Designing an antibody Fv against a DUF4258 domain-containing protein

A histidine, the only aromatic residue in the site, sits between a glycine and a pair of threonines in a loop of the target, a DUF4258 domain-containing protein from Hyphomicrobiales. Nearby strands contribute leucines and arginines. Every structure and every effect on binding described here comes from computation, not from measurement.

Target: MAGHTDNFEAGTRFRLSELGKARNPKQAAKVGTVLRKARTRNQVIILFDGHTTPVTFHRTYIEPLPAGE

Starting Fv: VH: QVQLQQSGPELVRPGVSVKISCKGSGYTFTKSSIHWVKQSHAESLEWIGVIKVDDGKTNYNQKFKDKATMTVDISSSTAYLELARLTSEDSAIYYCARQIIRRNYLDYWGQGTLVTVSS VL: DIVMTQTPKFLLVSAGDKVTITCKASQSVDVGLTWYQQKPGQSPKLLIYYANLRHTGVPDRFTGSGYGTDFTFTISTVQAEDLAVYFCQQSKSYPWTFGGGTKVEIK

Here is the predicted structure of the unmutated complex.
């Protein structure tokens, strides 16, 4: 997995990666939507389901949600 | 494909009640909430409330609390809106609309049910 | 209740023109802002959610932007089939509330 870059286009559904869950245990079961890339290349602006306030995550903390989820 | 099919138009006299149905198909009904919206004029949409299909919990716009009752029947994949003691102010088109649970937008709408209250 | 003020109420434009519609919320809705299109005789159709994300199948000429209280919806090159009333709607807090709508007519 090292050296692979996920392309998190706006609208991509996501869940937390194992690293993301370890660093953000209160959000471990949550899913959401990528809103856009952040100004910093290694960060993304995301929105968890049920929320309206976006947050900034390191891109390695998220992974695409399987289709139909 | 996702479809919300509403019951047909109602022409009623003041003081009666009406019950509008909204049947969902083409998706997992219990993974959604159903919202109801009143359109009195082409440029007037009012949110009546939402019912969460899986447990029947509701949130009403306070304006409609004594007017509207929302229910669901999971076995028939149908949501209902009952409007009590109708007056001419209740004449409108009523829409149901789907929310995928916790996604804060309405992605599919029913065709609308015209309610006309004649004096 | 969060009041959504939508302007203008009416636009008469030519095909190919740029249409710009604004919504202002009485308090912050963060990204909880949606744009709907309602063509004559039809139910509303989702165009834009979370302020700037296009719903599946919505053409690129429809865009949204904004955060908090000030939101903009744009049709970059309006087409004859875009004749409709457009509504914004906030989903930050109950009751969910709509803007007053913008009727767009094409000459």
């Amino acid at each position: 997995m090292a050296g692979h870059t996920d392309n998190f286009e706006a609208g991509t559904r996501f869940r937390l990666s194992e690293l993301g869950k370890a660093r953000n245990p209160k959000q471990a079961a949550k899913v959401g939507t990528v809103l856009r890339k952040a100004r910093t290349r290694n960060q993304v602006i995301i929105l968890f389901d049920g929320h309206t306030t976006p947050v900034t995550f390191h891109r390695t903390y998220i992974e695409p949600l399987p289709a139909g989820e | 494909q996702v479809q919300l099919q509403q019951s047909g138009p109602e022409l009623v006299r003041p003081g009666v009640s009406v019950k509008i149905s909204c049947k969902g198909s083409g998706y997992t009904f219990t993974k959604s909430s159903i919202h109801w919206v009143k359109q009195s004029h082409a440029e007037s949409l009012e949110w009546i409330g939402v019912i969460k299909v899986d447990d029947g919990k509701t949130n009403y716009n306070q304006k409609f609390k004594d007017k509207a009752t929302m229910t669901v029947d999971i076995s028939s994949s149908t949501a209902y809106l009952e409007l009590a003691r109708l007056t001419s102010e209740d004449s409108a088109i009523y829409y149901c609309a789907r929310q995928i649970i916790r996604r804060n937008y309405l992605d599919y709408w029913g065709q609308g049910t015209l309610v006309t209250v004649s004096s | 209740d969060i009041v959504m003020t939508q302007t203008p109420k009416f636009l008469l434009v030519s095909a190919g023109d740029k249409v710009t519609i604004t919504c202002k919320a009485s308090q912050s809705v963060d990204v909880g802002l949606t744009w709907y299109q309602q063509k004559p005789g039809q139910s509303p159709k989702l165009l834009i959610y979370y302020a700037n994300l296009r719903h599946t199948g919505v053409p690129d000429r429809f865009t949204g932007s904004g955060y908090g209280t000030d939101f903009t919806f744009t049709i970059s090159t309006v087409q004859a089939e875009d004749l409709a009333v457009y509504f914004c709607q906030q989903s930050k807090s109950y009751p969910w509330t709509f803007g007053g709508g913008t009727k767009v007519e094409i000459k």

Numbering is sequential along each chain and follows no antibody convention. Fv residues are marked heavy or light, and all others belong to the target. Each variant is built on and compared with the reference, the best design so far, which is initially the starting Fv.

1. This variant combines light Y49R and light Y50D. In the reference, framework residue light Tyr49 grazes Gly11, while light Tyr50 in CDR-L2 rests against Leu35 and Leu47. The pair is computed to be strongly unfavorable. The Fv has no reliable placement, so new contacts cannot be read. Putting charges near two leucines is a plausible cause, though the swaps cannot be judged separately.

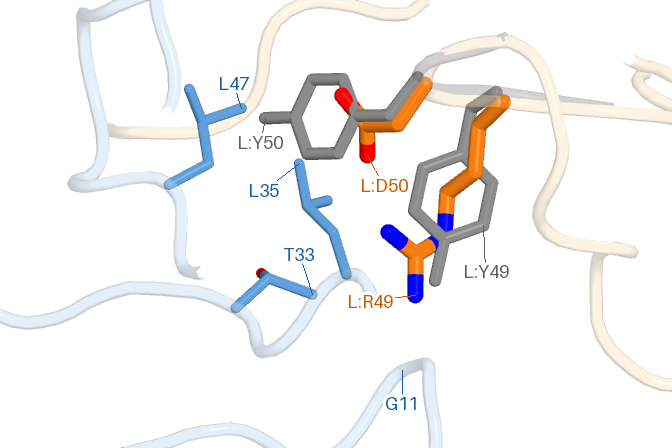
Light Y49R and Y50D laid onto the reference pose near Gly11, Leu35 and Leu47, with old side chains gray, new ones orange and target residues blue. The close-ups each come from a single predicted structure, whose polar contacts are dashed; a bond that most other predictions lack is treated as absent in the text.

2. Light Y50R alone replaces the ring covering Leu35 and Leu47 with a long, positively charged side chain. The variant is a much poorer predicted binder, and its position on the target is uncertain. Arginine has a nonpolar stem, but that is probably no substitute for a broad aromatic face against these leucines.

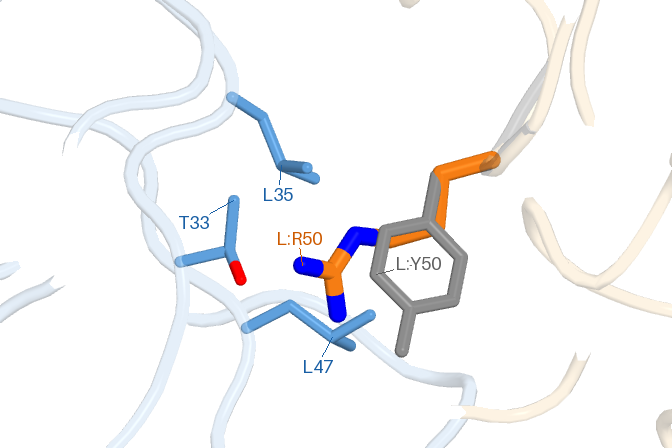
Light Y50R laid onto the reference pose beside Thr33, Leu35 and Leu47.

3. Heavy R103S shortens a CDR-H3 residue that lies against Arg13, where two positive charges sit close together. The modelled interaction gets far weaker, and no dependable pose emerges. Serine removes the apparent repulsion but also most of the side chain. Arginines can stack on one another despite their charge, and that contact may be worth more than the repulsion costs.

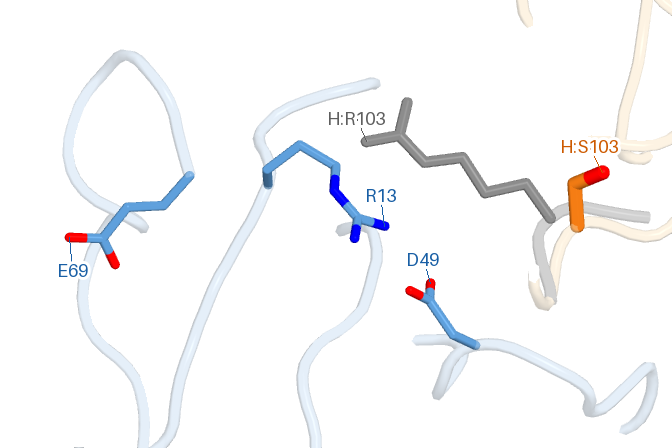
Heavy R103S with Arg13, Asp49 and Glu69.

4. Light Y50L and light L53Y exchange the side chains of two CDR-L2 positions. The original tyrosine meets Leu35 and Leu47, and the original leucine meets Ala10. The exchange is predicted to diminish binding sharply, leaving the docking unresolved. Since the loop's composition is unchanged, the placement of the ring and the branched side chain seems to matter.

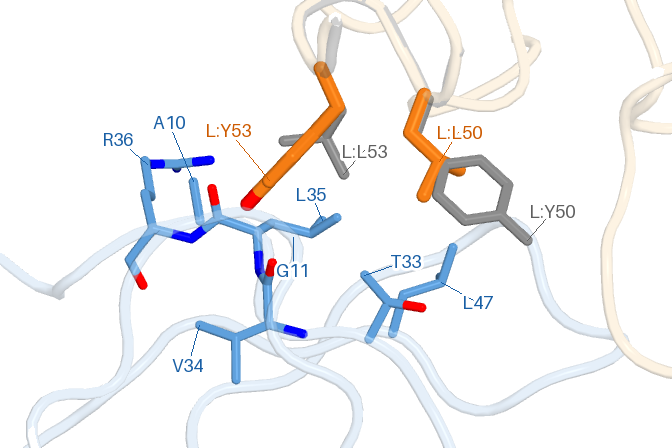
Light Y50L and L53Y laid onto the reference pose near Ala10, Leu35, Arg36 and Leu47.

5. Heavy R103Y is paired with light D30Y. Heavy Arg103 leans on Arg13, and light Asp30 in CDR-L1 touches Thr52 and Thr53, hydrogen bonding to the latter. Together the swaps are expected to hurt badly. The model cannot settle on a pose, so it is unclear whether the loss of the arginine, a bulky ring by the threonines, or both are responsible.

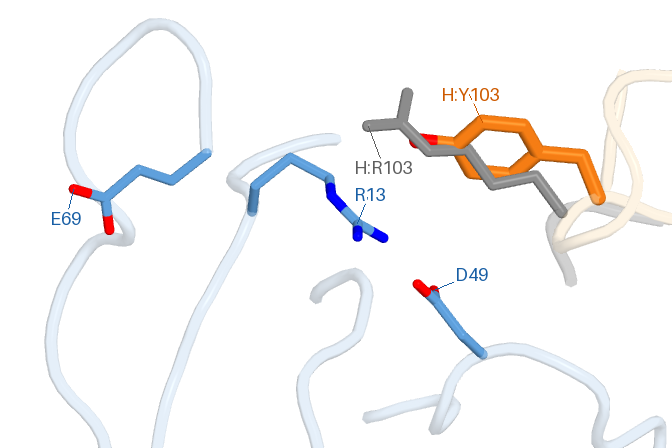
Heavy R103Y with Arg13, Asp49 and Glu69.

6. Light Y50L now comes with light L53I, altering the residue over Leu35 and Leu47 and the one against Ala10. A far poorer predicted binder results, without a trustworthy pose. This variant shares the loss of light Tyr50 with variants 1, 2 and 4, which suggests that nonpolar character alone is insufficient there. Isoleucine's different branching could also contribute.

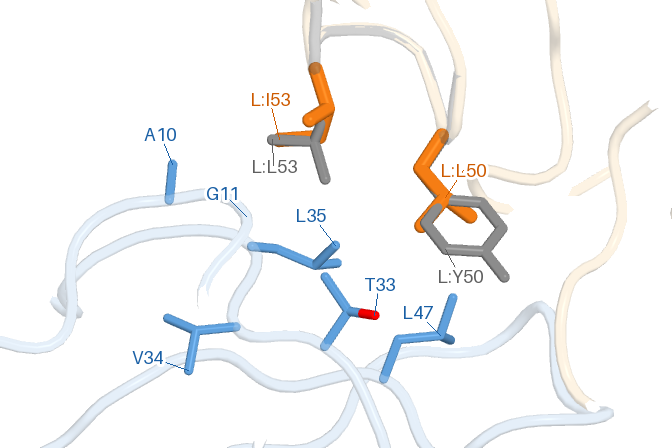
Light Y50L and L53I laid onto the reference pose near Ala10, Leu35 and Leu47.

7. The swaps are heavy R102P and light D30E. Heavy Arg102 in CDR-H3 contacts Asp49 and Gly50 and forms a backbone-to-backbone hydrogen bond with Gly50, while light Asp30 lies against Thr52 and bonds to Thr53. The combination is computed to be highly unfavorable. Light Glu30 hydrogen bonds to both threonines, including the Thr53 backbone, but heavy Pro102 keeps only the contact with Asp49. Proline lacks an amide hydrogen and restricts the backbone, so the lost Gly50 bond is a likely, though unisolated, cause.

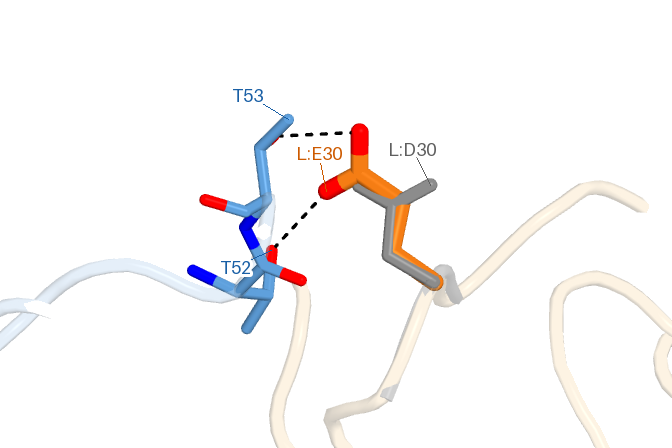
Light D30E with Thr52 and Thr53.

8. Light Y49L and light S91F alter two residues at the margin of the contact: the tyrosine brushes Gly11, and the CDR-L3 serine brushes Thr52. The modelled interaction becomes much weaker, and the Fv finds no convincing placement. Phenylalanine may crowd the target loop, or the tyrosine may help support CDR-L2. The sparse original contacts do not settle the matter.

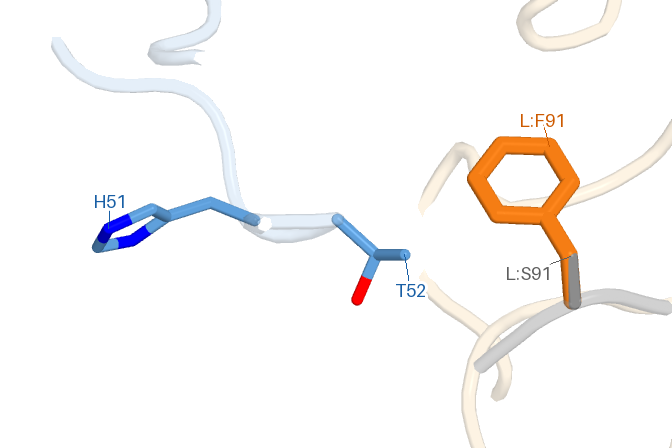
Light S91F laid onto the reference pose beside His51 and Thr52.

9. Heavy R103W puts a large, uncharged ring system in place of the arginine that meets Arg13. The swap is predicted to diminish binding greatly, and the pose is uncertain. Tryptophan can stack favorably with an arginine in principle. With both serine and tryptophan faring badly, this position may need arginine's particular reach and flexibility, and not simply bulk.

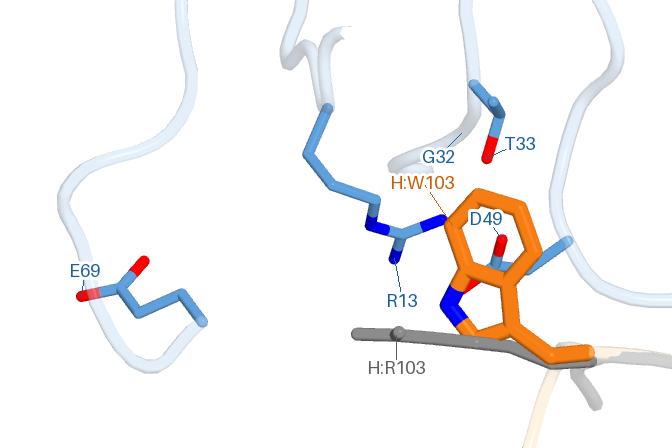
Heavy R103W laid onto the reference pose near Arg13, Thr33, Asp49 and Glu69.

10. Light G32S adds a small side chain to a CDR-L1 glycine that only skims Thr52. This is expected to hurt severely, and no reliable complex is obtained. So light a contact does not explain the loss. There may be no room for a side chain, or CDR-L1 may need a backbone shape that glycine adopts most easily.

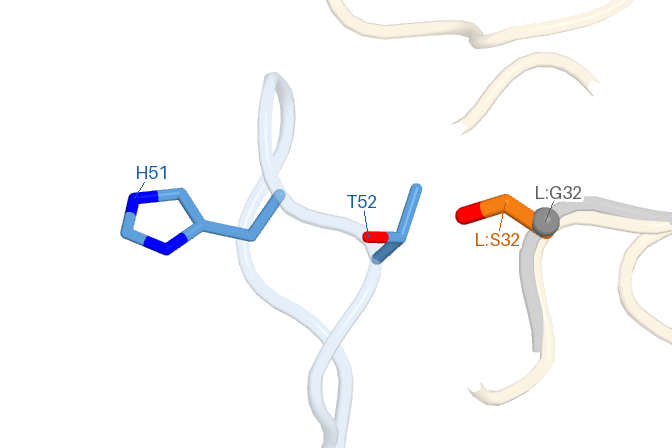
Light G32S laid onto the reference pose beside His51 and Thr52.

11. Light N52Q lengthens, by one methylene, a CDR-L2 residue that has no steady contact with the target. The variant is a better predicted binder and becomes the reference. Light Gln52 hydrogen bonds to Arg36, probably because its amide can now reach that far. Elsewhere, light Asp30 gains a hydrogen bond to Thr52, and heavy Asn104 loses one to the His51 backbone.

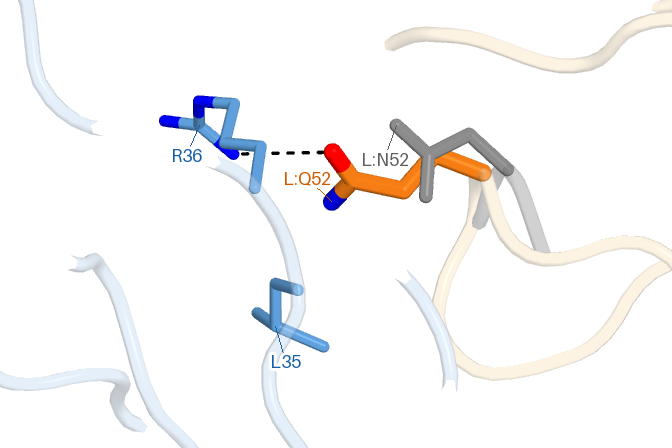
Light N52Q with Leu35 and Arg36.

12. Light V31I enlarges a CDR-L1 valine that nestles among Leu35, Leu47, Thr52 and Pro54 and shares a backbone hydrogen bond with Thr52. The swap is computed to be unfavorable. Isoleucine keeps that bond and the contacts with Leu47 and Pro54, but no longer lies closely against Leu35 or Thr52. Light Gln52 gains a bond to the Leu35 backbone, without making up the loss. The hollow appears to be sized for valine.

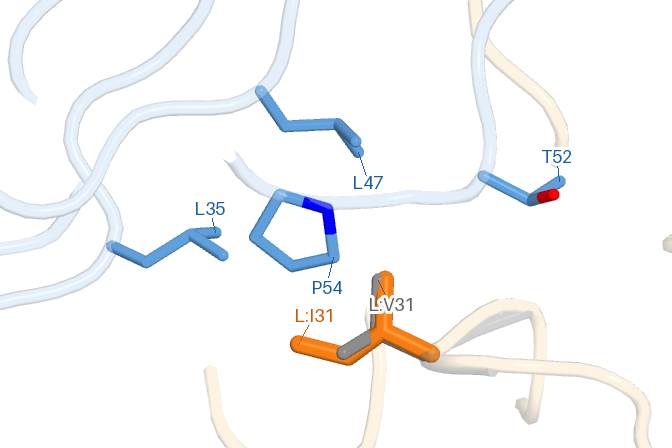
Light V31I with Leu35, Leu47, Thr52 and Pro54.

13. Light D30E accompanies light V31I. The reference aspartate bonds to Thr52 and Thr53, and the valine fills the adjacent hollow while pairing with the Thr52 backbone. The modelled interaction gets weaker. Glutamate preserves the threonine bonds, but isoleucine retains only Leu47 and Pro54 and loses the backbone bond. Heavy Arg102 also loses a bond that it makes to the Asp49 backbone in the reference. Isoleucine's poorer fit could account for the result, and glutamate does not rescue it.

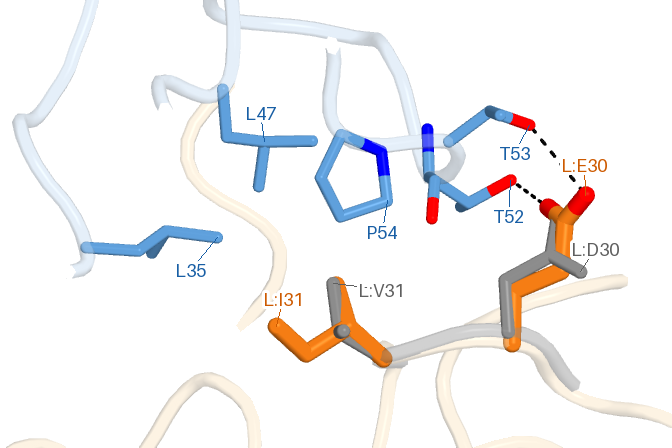
Light D30E and V31I with Leu35, Leu47, Thr52, Thr53 and Pro54.

14. Light Y50R is made in the reference carrying light Gln52, where the tyrosine still covers Leu35 and Leu47. The swap is predicted to diminish binding steeply, and the Fv again lacks a credible placement. The added link to Arg36 apparently cannot compensate for a charge replacing the ring on this nonpolar patch.

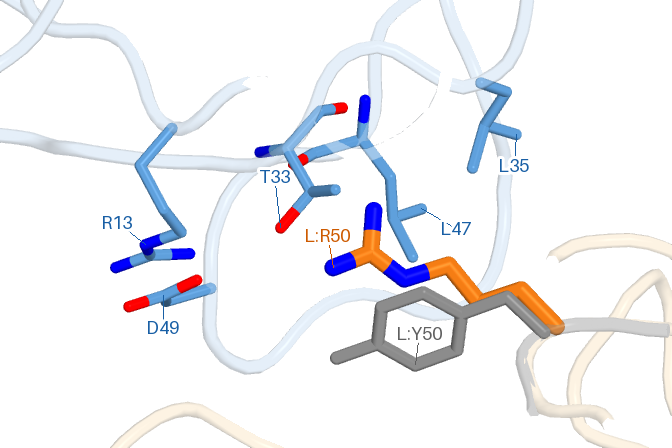
Light Y50R laid onto the reference pose near Arg13, Leu35, Leu47 and Asp49.

15. Heavy R103Y is made on its own, replacing the arginine alongside Arg13. The variant is a poorer predicted binder. Tyrosine keeps contact with Arg13, but its neighbors rearrange. Heavy Arg102 forms a salt bridge with Asp49 and comes close to the like charge of Arg13, giving up its Asp49 backbone bond and its close fit against Gly50. Heavy Asn104 regains its bond to the His51 backbone. Arginine at heavy 103 may therefore help hold CDR-H3 in a more favorable arrangement.

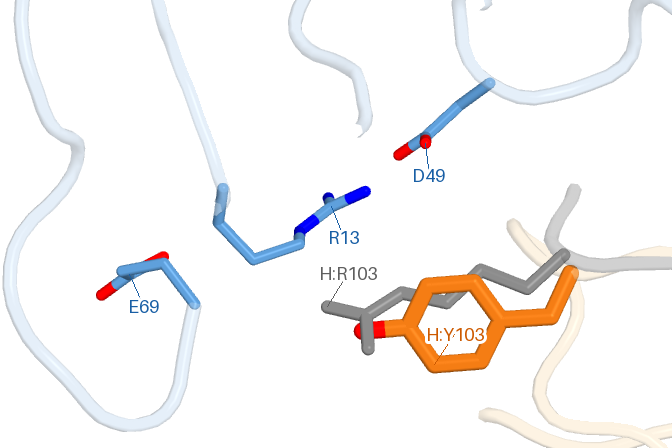
Heavy R103Y with Arg13, Asp49 and Glu69.

16. Heavy N104L is combined with light D30G. The CDR-H3 asparagine makes only glancing contact with Gly50, His51 and Thr52, whereas the aspartate hydrogen bonds to both threonines. The pair is predicted to boost binding and is carried forward. Heavy Leu104 settles against Gly50, while light Gly30 merely grazes Thr52. Leucine may cover the exposed glycine backbone better, and the aspartate's bonds may have been worth little, given the cost of shedding water from a charged group. Neither swap can be credited alone.

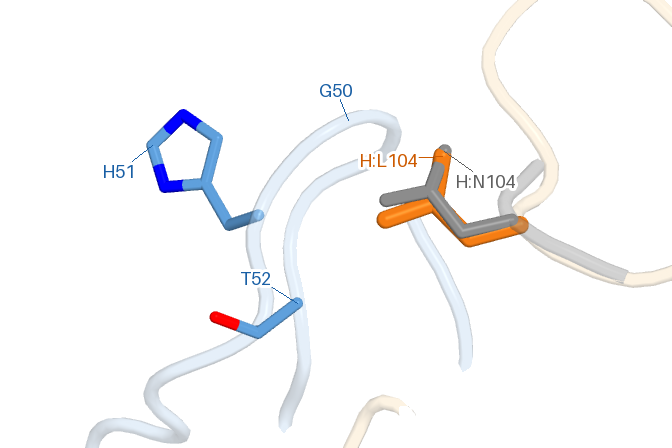
Heavy N104L with Gly50, His51 and Thr52.

The best design overall is variant 16, carrying light N52Q, light D30G and heavy N104L. It is a far better predicted binder than the starting Fv, and its interface is modelled with confidence.

Final Fv: VH: QVQLQQSGPELVRPGVSVKISCKGSGYTFTKSSIHWVKQSHAESLEWIGVIKVDDGKTNYNQKFKDKATMTVDISSSTAYLELARLTSEDSAIYYCARQIIRRLYLDYWGQGTLVTVSS VL: DIVMTQTPKFLLVSAGDKVTITCKASQSVGVGLTWYQQKPGQSPKLLIYYAQLRHTGVPDRFTGSGYGTDFTFTISTVQAEDLAVYFCQQSKSYPWTFGGGTKVEIK

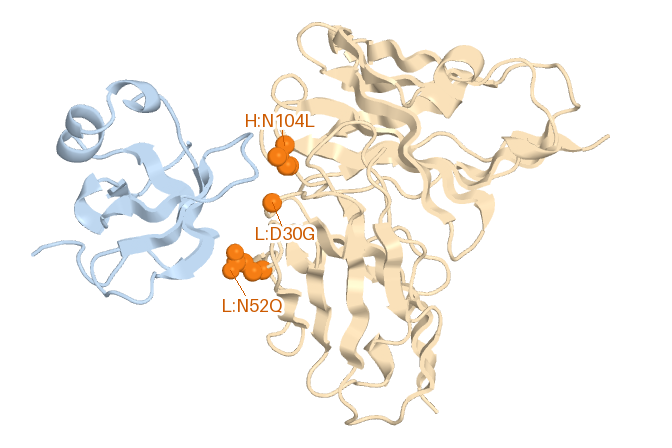
The final complex, with the target pale blue, the binder pale orange and side chains that differ from the start as orange spheres.

Against this target, the predictions favor close nonpolar cover of Leu35 and Leu47, supplied by an aromatic tyrosine at light 50 and a compact valine at light 31. Light Leu53 extends that cover to Ala10 and Gly11. Light Tyr67 against Pro54 and light Lys92 against Thr52 complete the surface, though neither is varied here.

The target loop is held through backbone hydrogen bonds, from heavy Arg102 to Asp49 and Gly50 and from light Val31 to Thr52. The predictions also favor glutamine at light 52 to reach Arg36, arginine at heavy 103 despite the neighboring Arg13, and, as a pair, leucine at heavy 104 with glycine at light 30.

They disfavor charge at light 50, extra bulk at light 31 or 32, and serine or aromatic rings at heavy 103. Leucine at light 50, proline at heavy 102, phenylalanine at light 91 and replacement of light Tyr49 also warrant caution, although each appears only alongside another swap.